# Changing a minibinder for a Natronomonas response regulator

The target is a receiver box response regulator from Natronomonas.

Target sequence: MSGPAVLLVEDSGFMASHVSGTLEAAHGMDVRVAETAAEARQRLRDNDIDCLVVNTQLPDENGVEFVRSIQQSADLPSMPSLLFTGEFLEDVAAEAFDAGVVDVVSKEHHAGDSMVVFANRIKVAIDAFEQRLE

Starting binder: HIFDHYIRLLRAAKDERDVEEAFRFIARMIDRKARENPDKRDLYAEARKKAEEVYRERMEEARRERAAQ

Structure prediction before any mutation:
């Protein structure tokens, strides 16, 4: 198998294709897409996921509240979660970190051409999470 | 090459909302790159004009697709 398994929770077809395509082709990640929080919960039950990347606004649920609920669930495996947002980071960061999000990634600055910073933040989140379990 | 990638994704956008989100993202990225690279402003102006043209075409198509079912 190749790189980390990432679940991208994103309802925009454009953004999902752009992010998954680039992370896979340029950074060797295995990216799965869920378009809703409900679909994301199902994917988390059915698959081994190393890192969750969640859009702030989903059609069925706020992405921060989705992460909060996942962090509190006894039925789902534990994993690092990053918030993926088009909003000002200052406006969302405190609430996201309180919910258990480990990093906040900007669509404008980090989902650009190569996504080197985005990919590195995913890898760092996974590494840090694994160290905390020890 | 990178603008061709974004144009392809914009053309592939699935509905009116996705087209709007795609264009907003692409336009913001072009505007940021233009600010960061003043010596290439004409290049980014051409890219923005192309993205606007494709946006209008794709949005009209998406509206027709919604009206048809």
């Amino acid at each position: 198998m190749s790189g980390p398994a990432v679940l991208l929770v994103e309802d925009s077809g454009f953004m999902a294709s752009h992010v998954s395509g680039t992370l896979e082709a340029a950074h060797g990640m295995d990216v799965r897409v869920a378009e809703t929080a409900a679909e994301a919960r199902q994917r988390l039950r059915d698959n081994d996921i190393d890192c969750l990347v969640v859009n702030t606004q989903l059609p069925d649920e706020n992405g921060v509240e989705f992460v909060r609920s996942i962090q509190q669930s006894a039925d789902l495996p534990s994993m690092p979660s990053l918030l993926f947002t088009g909003e000002f980071l200052e406006d969302v960061a405190a609430e996201a970190f309180d919910a258990g999000v480990v990093d906040v990634v900007s669509k404008e600055h980090h989902a650009g051409d190569s996504m080197v910073v985005f990919a590195n933040r995913i890898k760092v989140a996974i590494d840090a999470f694994e160290q905390r379990l020890e | 090459h990178i603008f061709d990638h974004y144009i392809r994704l914009l053309r592939a956008a699935k509905d009116e909302r996705d087209v709007e989100e795609a264009f907003r993202f692409i336009a913001r990225m072009i505007d940021r790159k233009a600010r960061e690279n003043p010596d290439k402003r004409d290049l980014y102006a051409e890219a923005r004009k192309k993205a606007e043209e494709v946006y209008r075409e794709r949005m009209e198509e998406a509206r027709r697709e919604r009206a048809a079912q």

Every structure and every effect on binding described here is a computed prediction, not a measurement.

## F25K

Q: What happens when lysine replaces F25 in the binder's second helix?

A: F25K ranks lower than the starting design, which is retained. The phenylalanine rests against target F14, M15 and H18, whereas the lysine variant cannot be placed reliably. A charged side chain probably suits this largely nonpolar patch poorly.

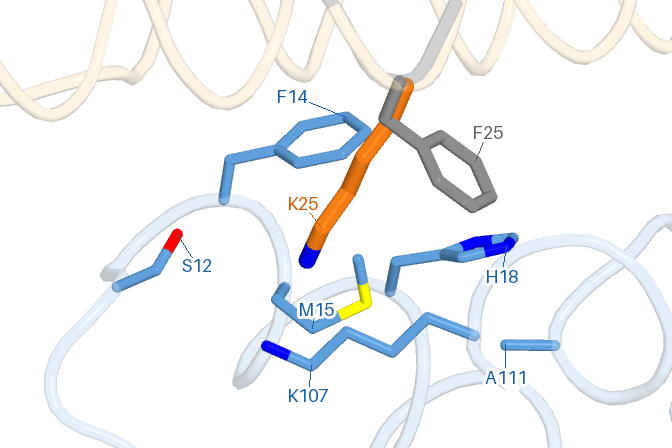
F25K overlaid on the earlier pose, with the old side chain gray, the new one orange, and target S12, F14, M15, H18, K107 and A111 blue. Only one of the repeated predictions is pictured each time, with dashes for its possible hydrogen bonds; the text follows the consensus of the predictions, so the two can differ.

## I2F

Q: How does I2F, in the binder's first helix, compare with the start?

A: It is predicted to be tolerated, ranking about level, and is not adopted. Both side chains lie against target D113, so the larger ring finds no new partner.

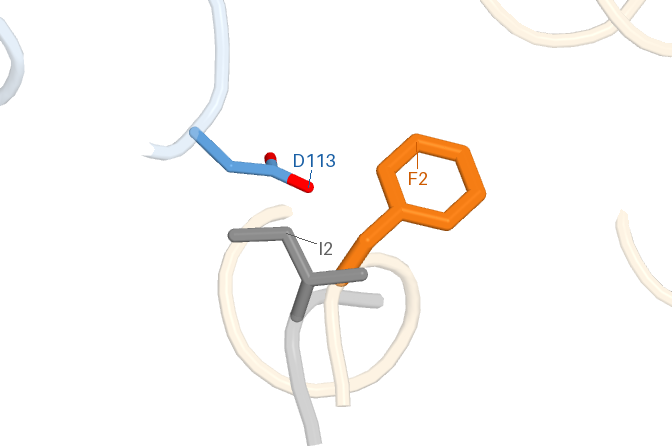
I2F beside target D113.

## L9I+D18Q

Q: What follows from pairing L9I in the first helix with D18Q in the second?

A: The pair is predicted to be damaging and is dropped. Binder L9 touches target F14 and H18, while binder D18 hydrogen-bonds to target S12 and the backbone of G13 and F14. The variant has no dependable pose. Isoleucine's branching may spoil the packing, or the longer, neutral glutamine may fit the backbone less well, but the effects cannot be separated.

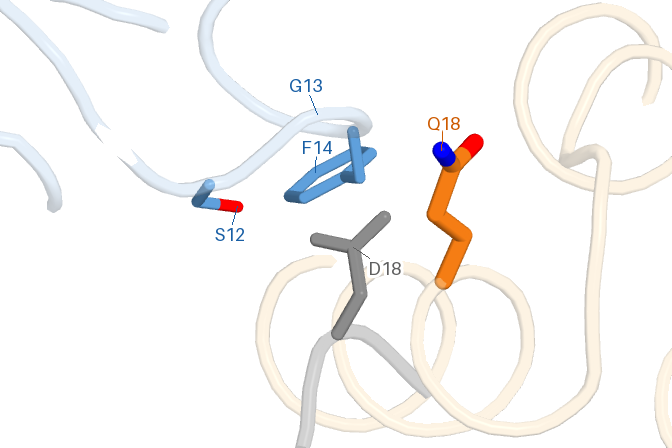
D18Q with target S12, G13 and F14.

## M29Q

Q: How does the polar change M29Q fare in the second helix?

A: M29Q ranks higher and becomes the best design so far. Methionine has no consistent partner, whereas glutamine's amide hydrogen-bonds to the backbone of target E108. That bond apparently outweighs the loss of hydrogen bonds from binder Y6 to target D113 and from binder E21 to target S12.

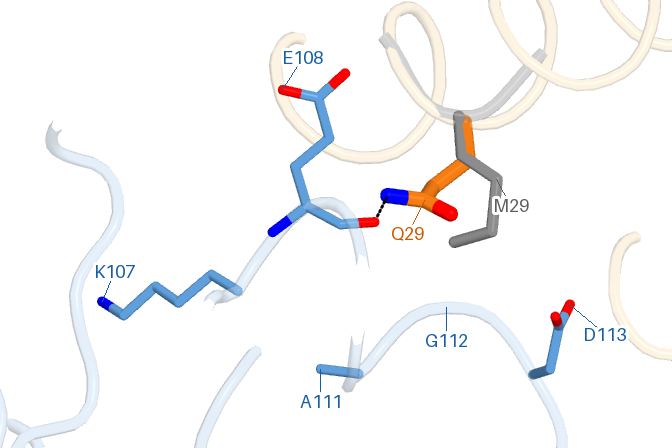
M29Q near target K107, E108, A111, G112 and D113.

## I2F with Q29

Q: With binder Q29 in place, what does I2F do?

A: The ranking is essentially unchanged, so isoleucine stays. It only grazes target H18, G112 and D113, and phenylalanine settles against D113 without evident benefit.

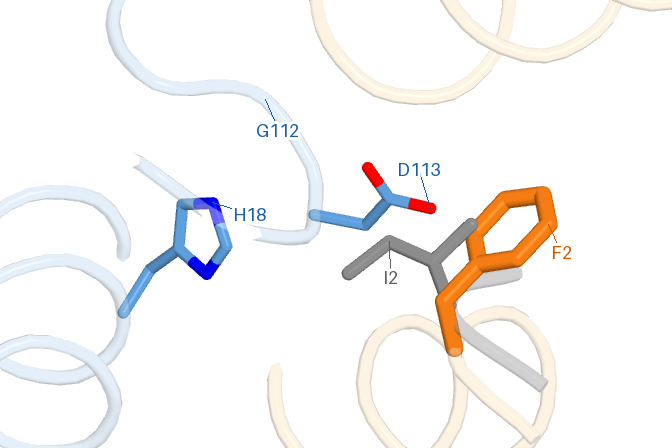
I2F with target H18, G112 and D113.

## H5S+A22M

Q: What if H5S shrinks a first-helix side chain while A22M enlarges one in the second helix?

A: This variant ranks far lower and is discarded. Binder H5 hydrogen-bonds to target H18, and binder A22 sits against target F14. After the changes, the binder's placement is uncertain. Serine may be too short for the bond and methionine too bulky for the space, though neither is tested alone.

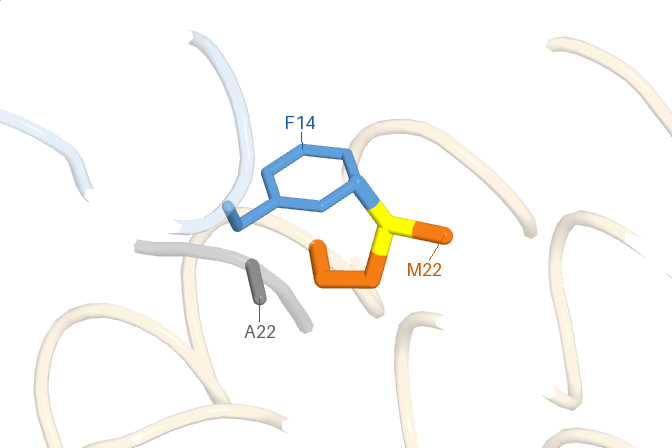
A22M beside target F14.

## I26L+R32F

Q: How does the design respond to I26L+R32F, both in the second helix?

A: It ranks lower, and neither change is kept. Leucine loses isoleucine's steady contact with target F14, while phenylalanine, like arginine, merely brushes target E108 and H109. Binder E21 regains its hydrogen bond to target S12. The lost packing is a plausible cause, but the pairing leaves that unresolved.

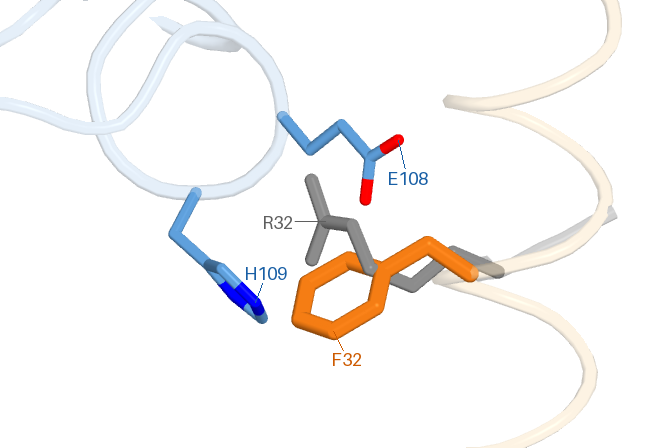
R32F near target E108 and H109.

## Y6L

Q: What comes of exchanging the binder's first-helix Y6 for leucine?

A: Y6L is predicted to be advantageous and joins M29Q in the best design so far. Tyrosine contacts target H18 and hydrogen-bonds to the backbone of G112. Leucine gives up that bond but nestles against both F14 and H18, suggesting that nonpolar fit matters more here.

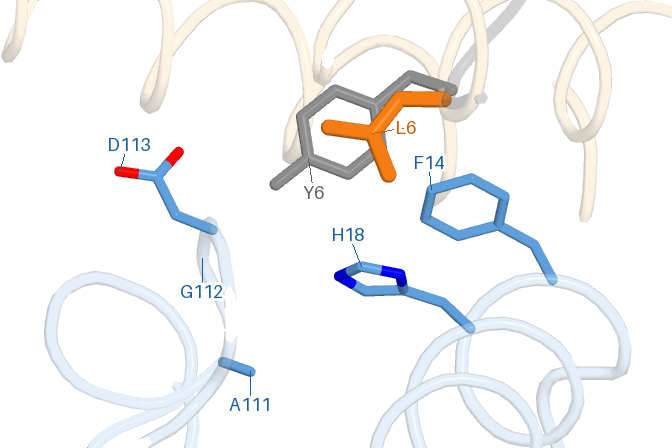
Y6L among target F14, H18, A111, G112 and D113.

## F25L

Q: What is the effect of leucine in place of binder F25?

A: F25L is predicted to be severely damaging, so phenylalanine remains. Its ring now spans target F14, M15, H18 and A111, and no trustworthy pose emerges with leucine. Since lysine also ranks lower, the site seems to need a broad side chain as well as a nonpolar one.

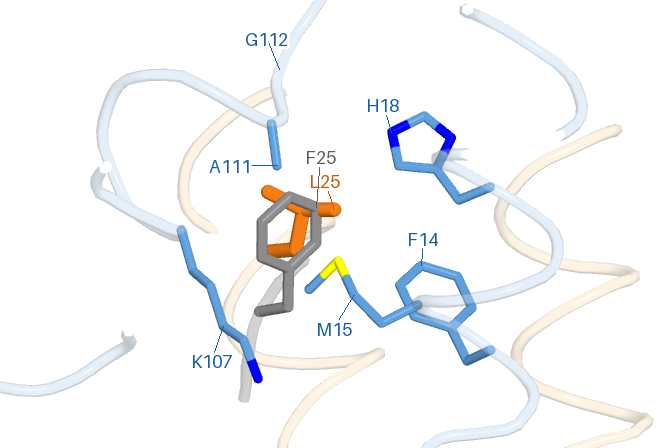
F25L with target F14, M15, H18, K107, A111 and G112.

## Q29T

Q: How does threonine, also polar, compare with binder Q29?

A: Q29T ranks much lower and is rejected. Glutamine's hydrogen bond to the backbone of target E108 disappears, leaving only a faint contact with G112. The position probably rewards both reach and polarity: methionine offers the first, threonine the second, and glutamine both.

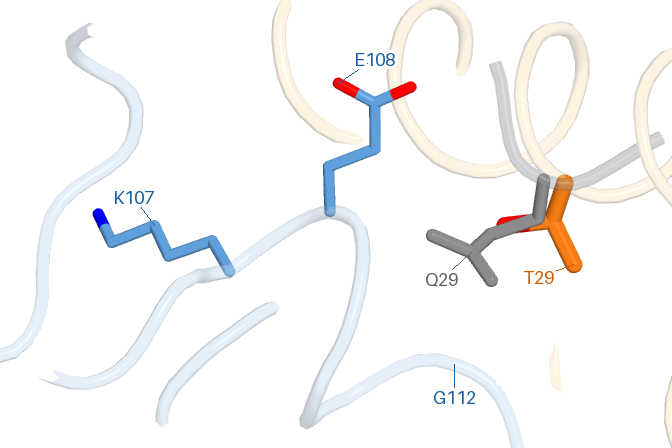
Q29T near target K107, E108 and G112.

## L6F

Q: What happens when L6F returns an aromatic ring to binder position 6?

A: The variant ranks lower, and leucine is retained. Like the original tyrosine, phenylalanine meets target H18 but lacks leucine's contact with F14. Ring shape, more than tyrosine's hydroxyl, therefore looks like the drawback.

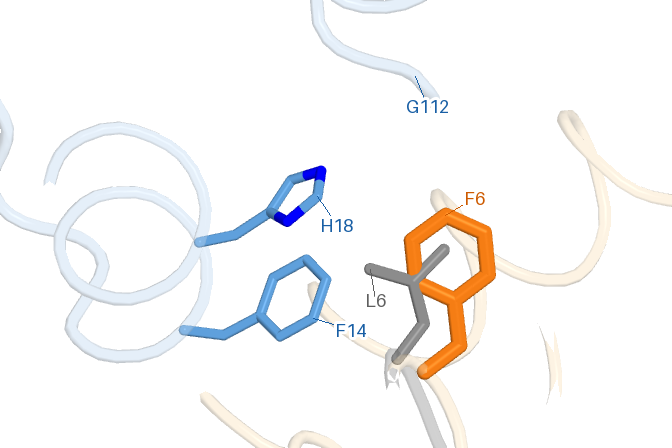
L6F beside target F14, H18 and G112.

## I26K

Q: How does lysine fare in place of I26 in the binder's second helix?

A: I26K is predicted to be highly damaging and is not carried forward. Isoleucine leans on target F14, and with lysine the complex has no well-defined arrangement. Burying a charge beside that ring is likely to be costly.

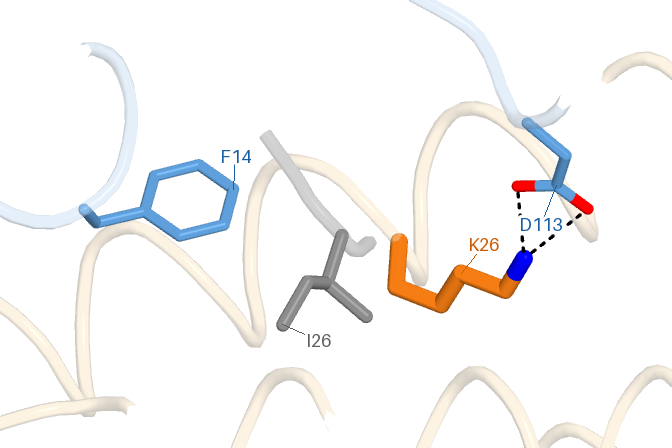
I26K with target F14 and D113.

## I2F with L6 and Q29

Q: What does I2F do in a binder carrying both L6 and Q29?

A: Here it ranks higher, giving a new best design so far. Isoleucine contacts target D113, while phenylalanine extends across H18, G112 and D113, although binder K33 loses its salt bridge to target D113. Only Y6L distinguishes this from the previous I2F variant, so removing the tyrosine a helical turn away may make room for the ring.

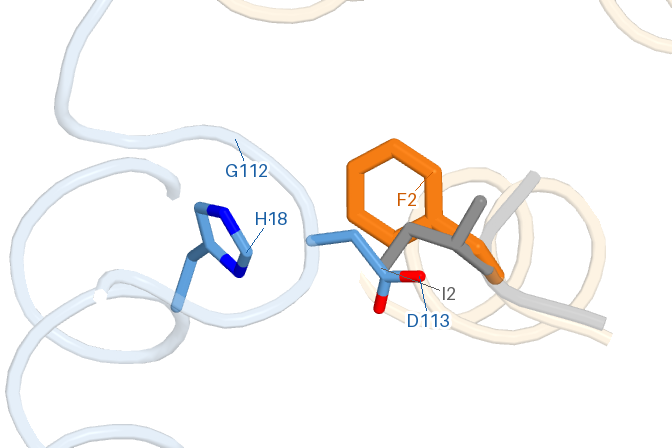
I2F against target H18, G112 and D113.

## F25L with F2

Q: With binder F2 present, how does F25L compare with the best design so far?

A: It ranks far lower and is again set aside. Phenylalanine still covers target F14, M15, H18 and A111, and the leucine variant's position remains uncertain. The added ring at binder position 2 apparently cannot compensate.

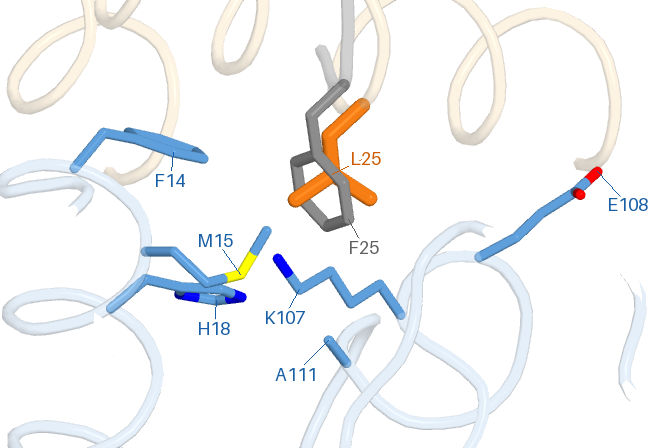
F25L among target F14, M15, H18, K107, E108 and A111.

## L6I

Q: What results when binder L6 becomes its isomer, isoleucine?

A: L6I is predicted to be strongly damaging, so leucine stays. Both touch target F14 and H18, and the contacts do not explain the gap. Isoleucine branches nearer the backbone, which might disturb the helix or its fit.

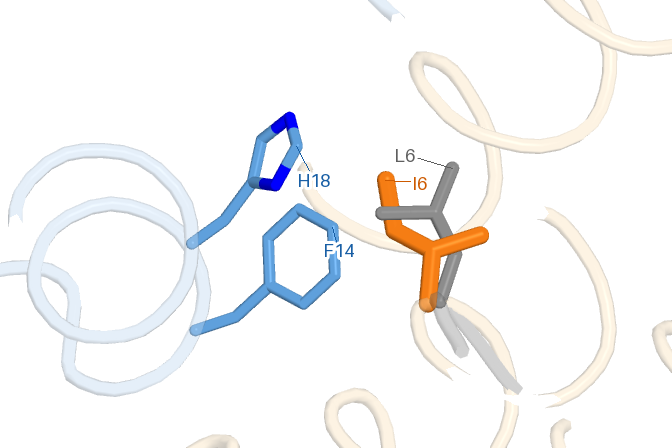
L6I beside target F14 and H18.

## R32M+R48Q

Q: What follows from R32M in the second helix together with R48Q in the third?

A: The pair is predicted to be advantageous and is kept. Binder R32, which by now hydrogen-bonds to the backbone of target E108, gives way to a methionine lying along E108 and H109. Binder R28 also gains a salt bridge to target E108. Neither residue at binder position 48 contacts the target consistently. The altered contacts around E108 may explain the gain, but neither change can be credited alone.

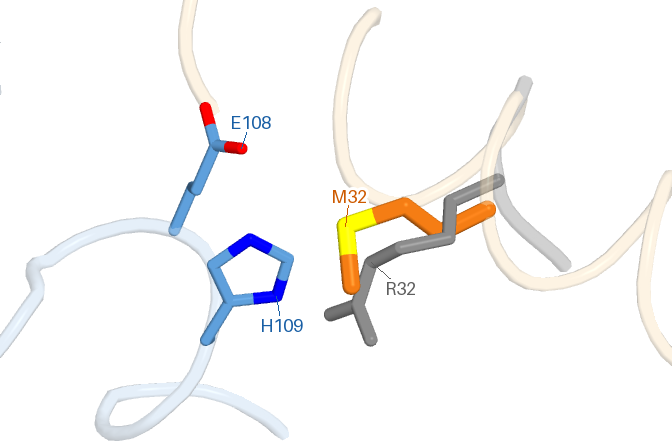
R32M with target E108 and H109.

## I2F+Y6L+M29Q+R32M+R48Q

The best design overall carries these changes. It ranks far higher than the start, and its interface is predicted with confidence.

Final binder: HFFDHLIRLLRAAKDERDVEEAFRFIARQIDMKARENPDKRDLYAEAQKKAEEVYRERMEEARRERAAQ

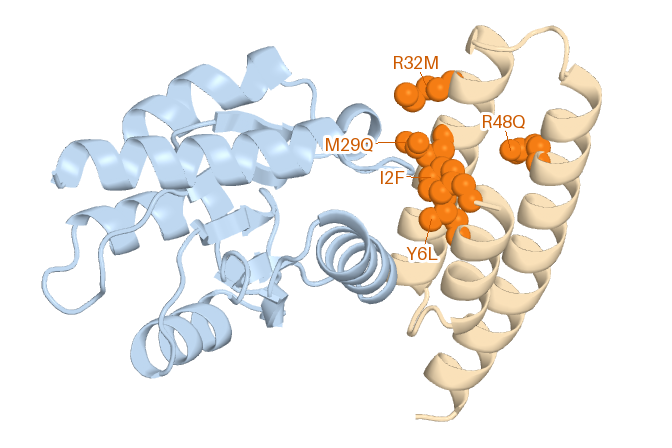
The whole final complex, with the target pale blue, the binder pale orange and side chains that differ from the start as orange spheres.

## What this target wants from a binder

The predictions favor closely fitted nonpolar side chains around target F14 and H18: a broad aromatic ring at binder position 25, leucine at 6 and isoleucine at 26, with L9 and a small A22 alongside. Phenylalanine at binder position 2 helps only once L6 is present, and ends up against target G112 and D113.

Around that core, they favor a long polar side chain, glutamine, at binder position 29 to reach the backbone of target E108, flanked by binder R28 and a flexible M32. Binder D18 hydrogen-bonds to target S12 through F14, and binder H5 to target H18, though neither is changed alone. Modelled salt bridges also join binder K14 to target E35 and binder E21 to target K107.

In the binder, the predictions argue against lysine at 25 or 26, leucine at 25, threonine at 29, and aromatic rings or isoleucine at 6. The pairs L9I+D18Q, H5S+A22M and I26L+R32F are also disfavored. At the core, side-chain shape appears to matter alongside nonpolar character.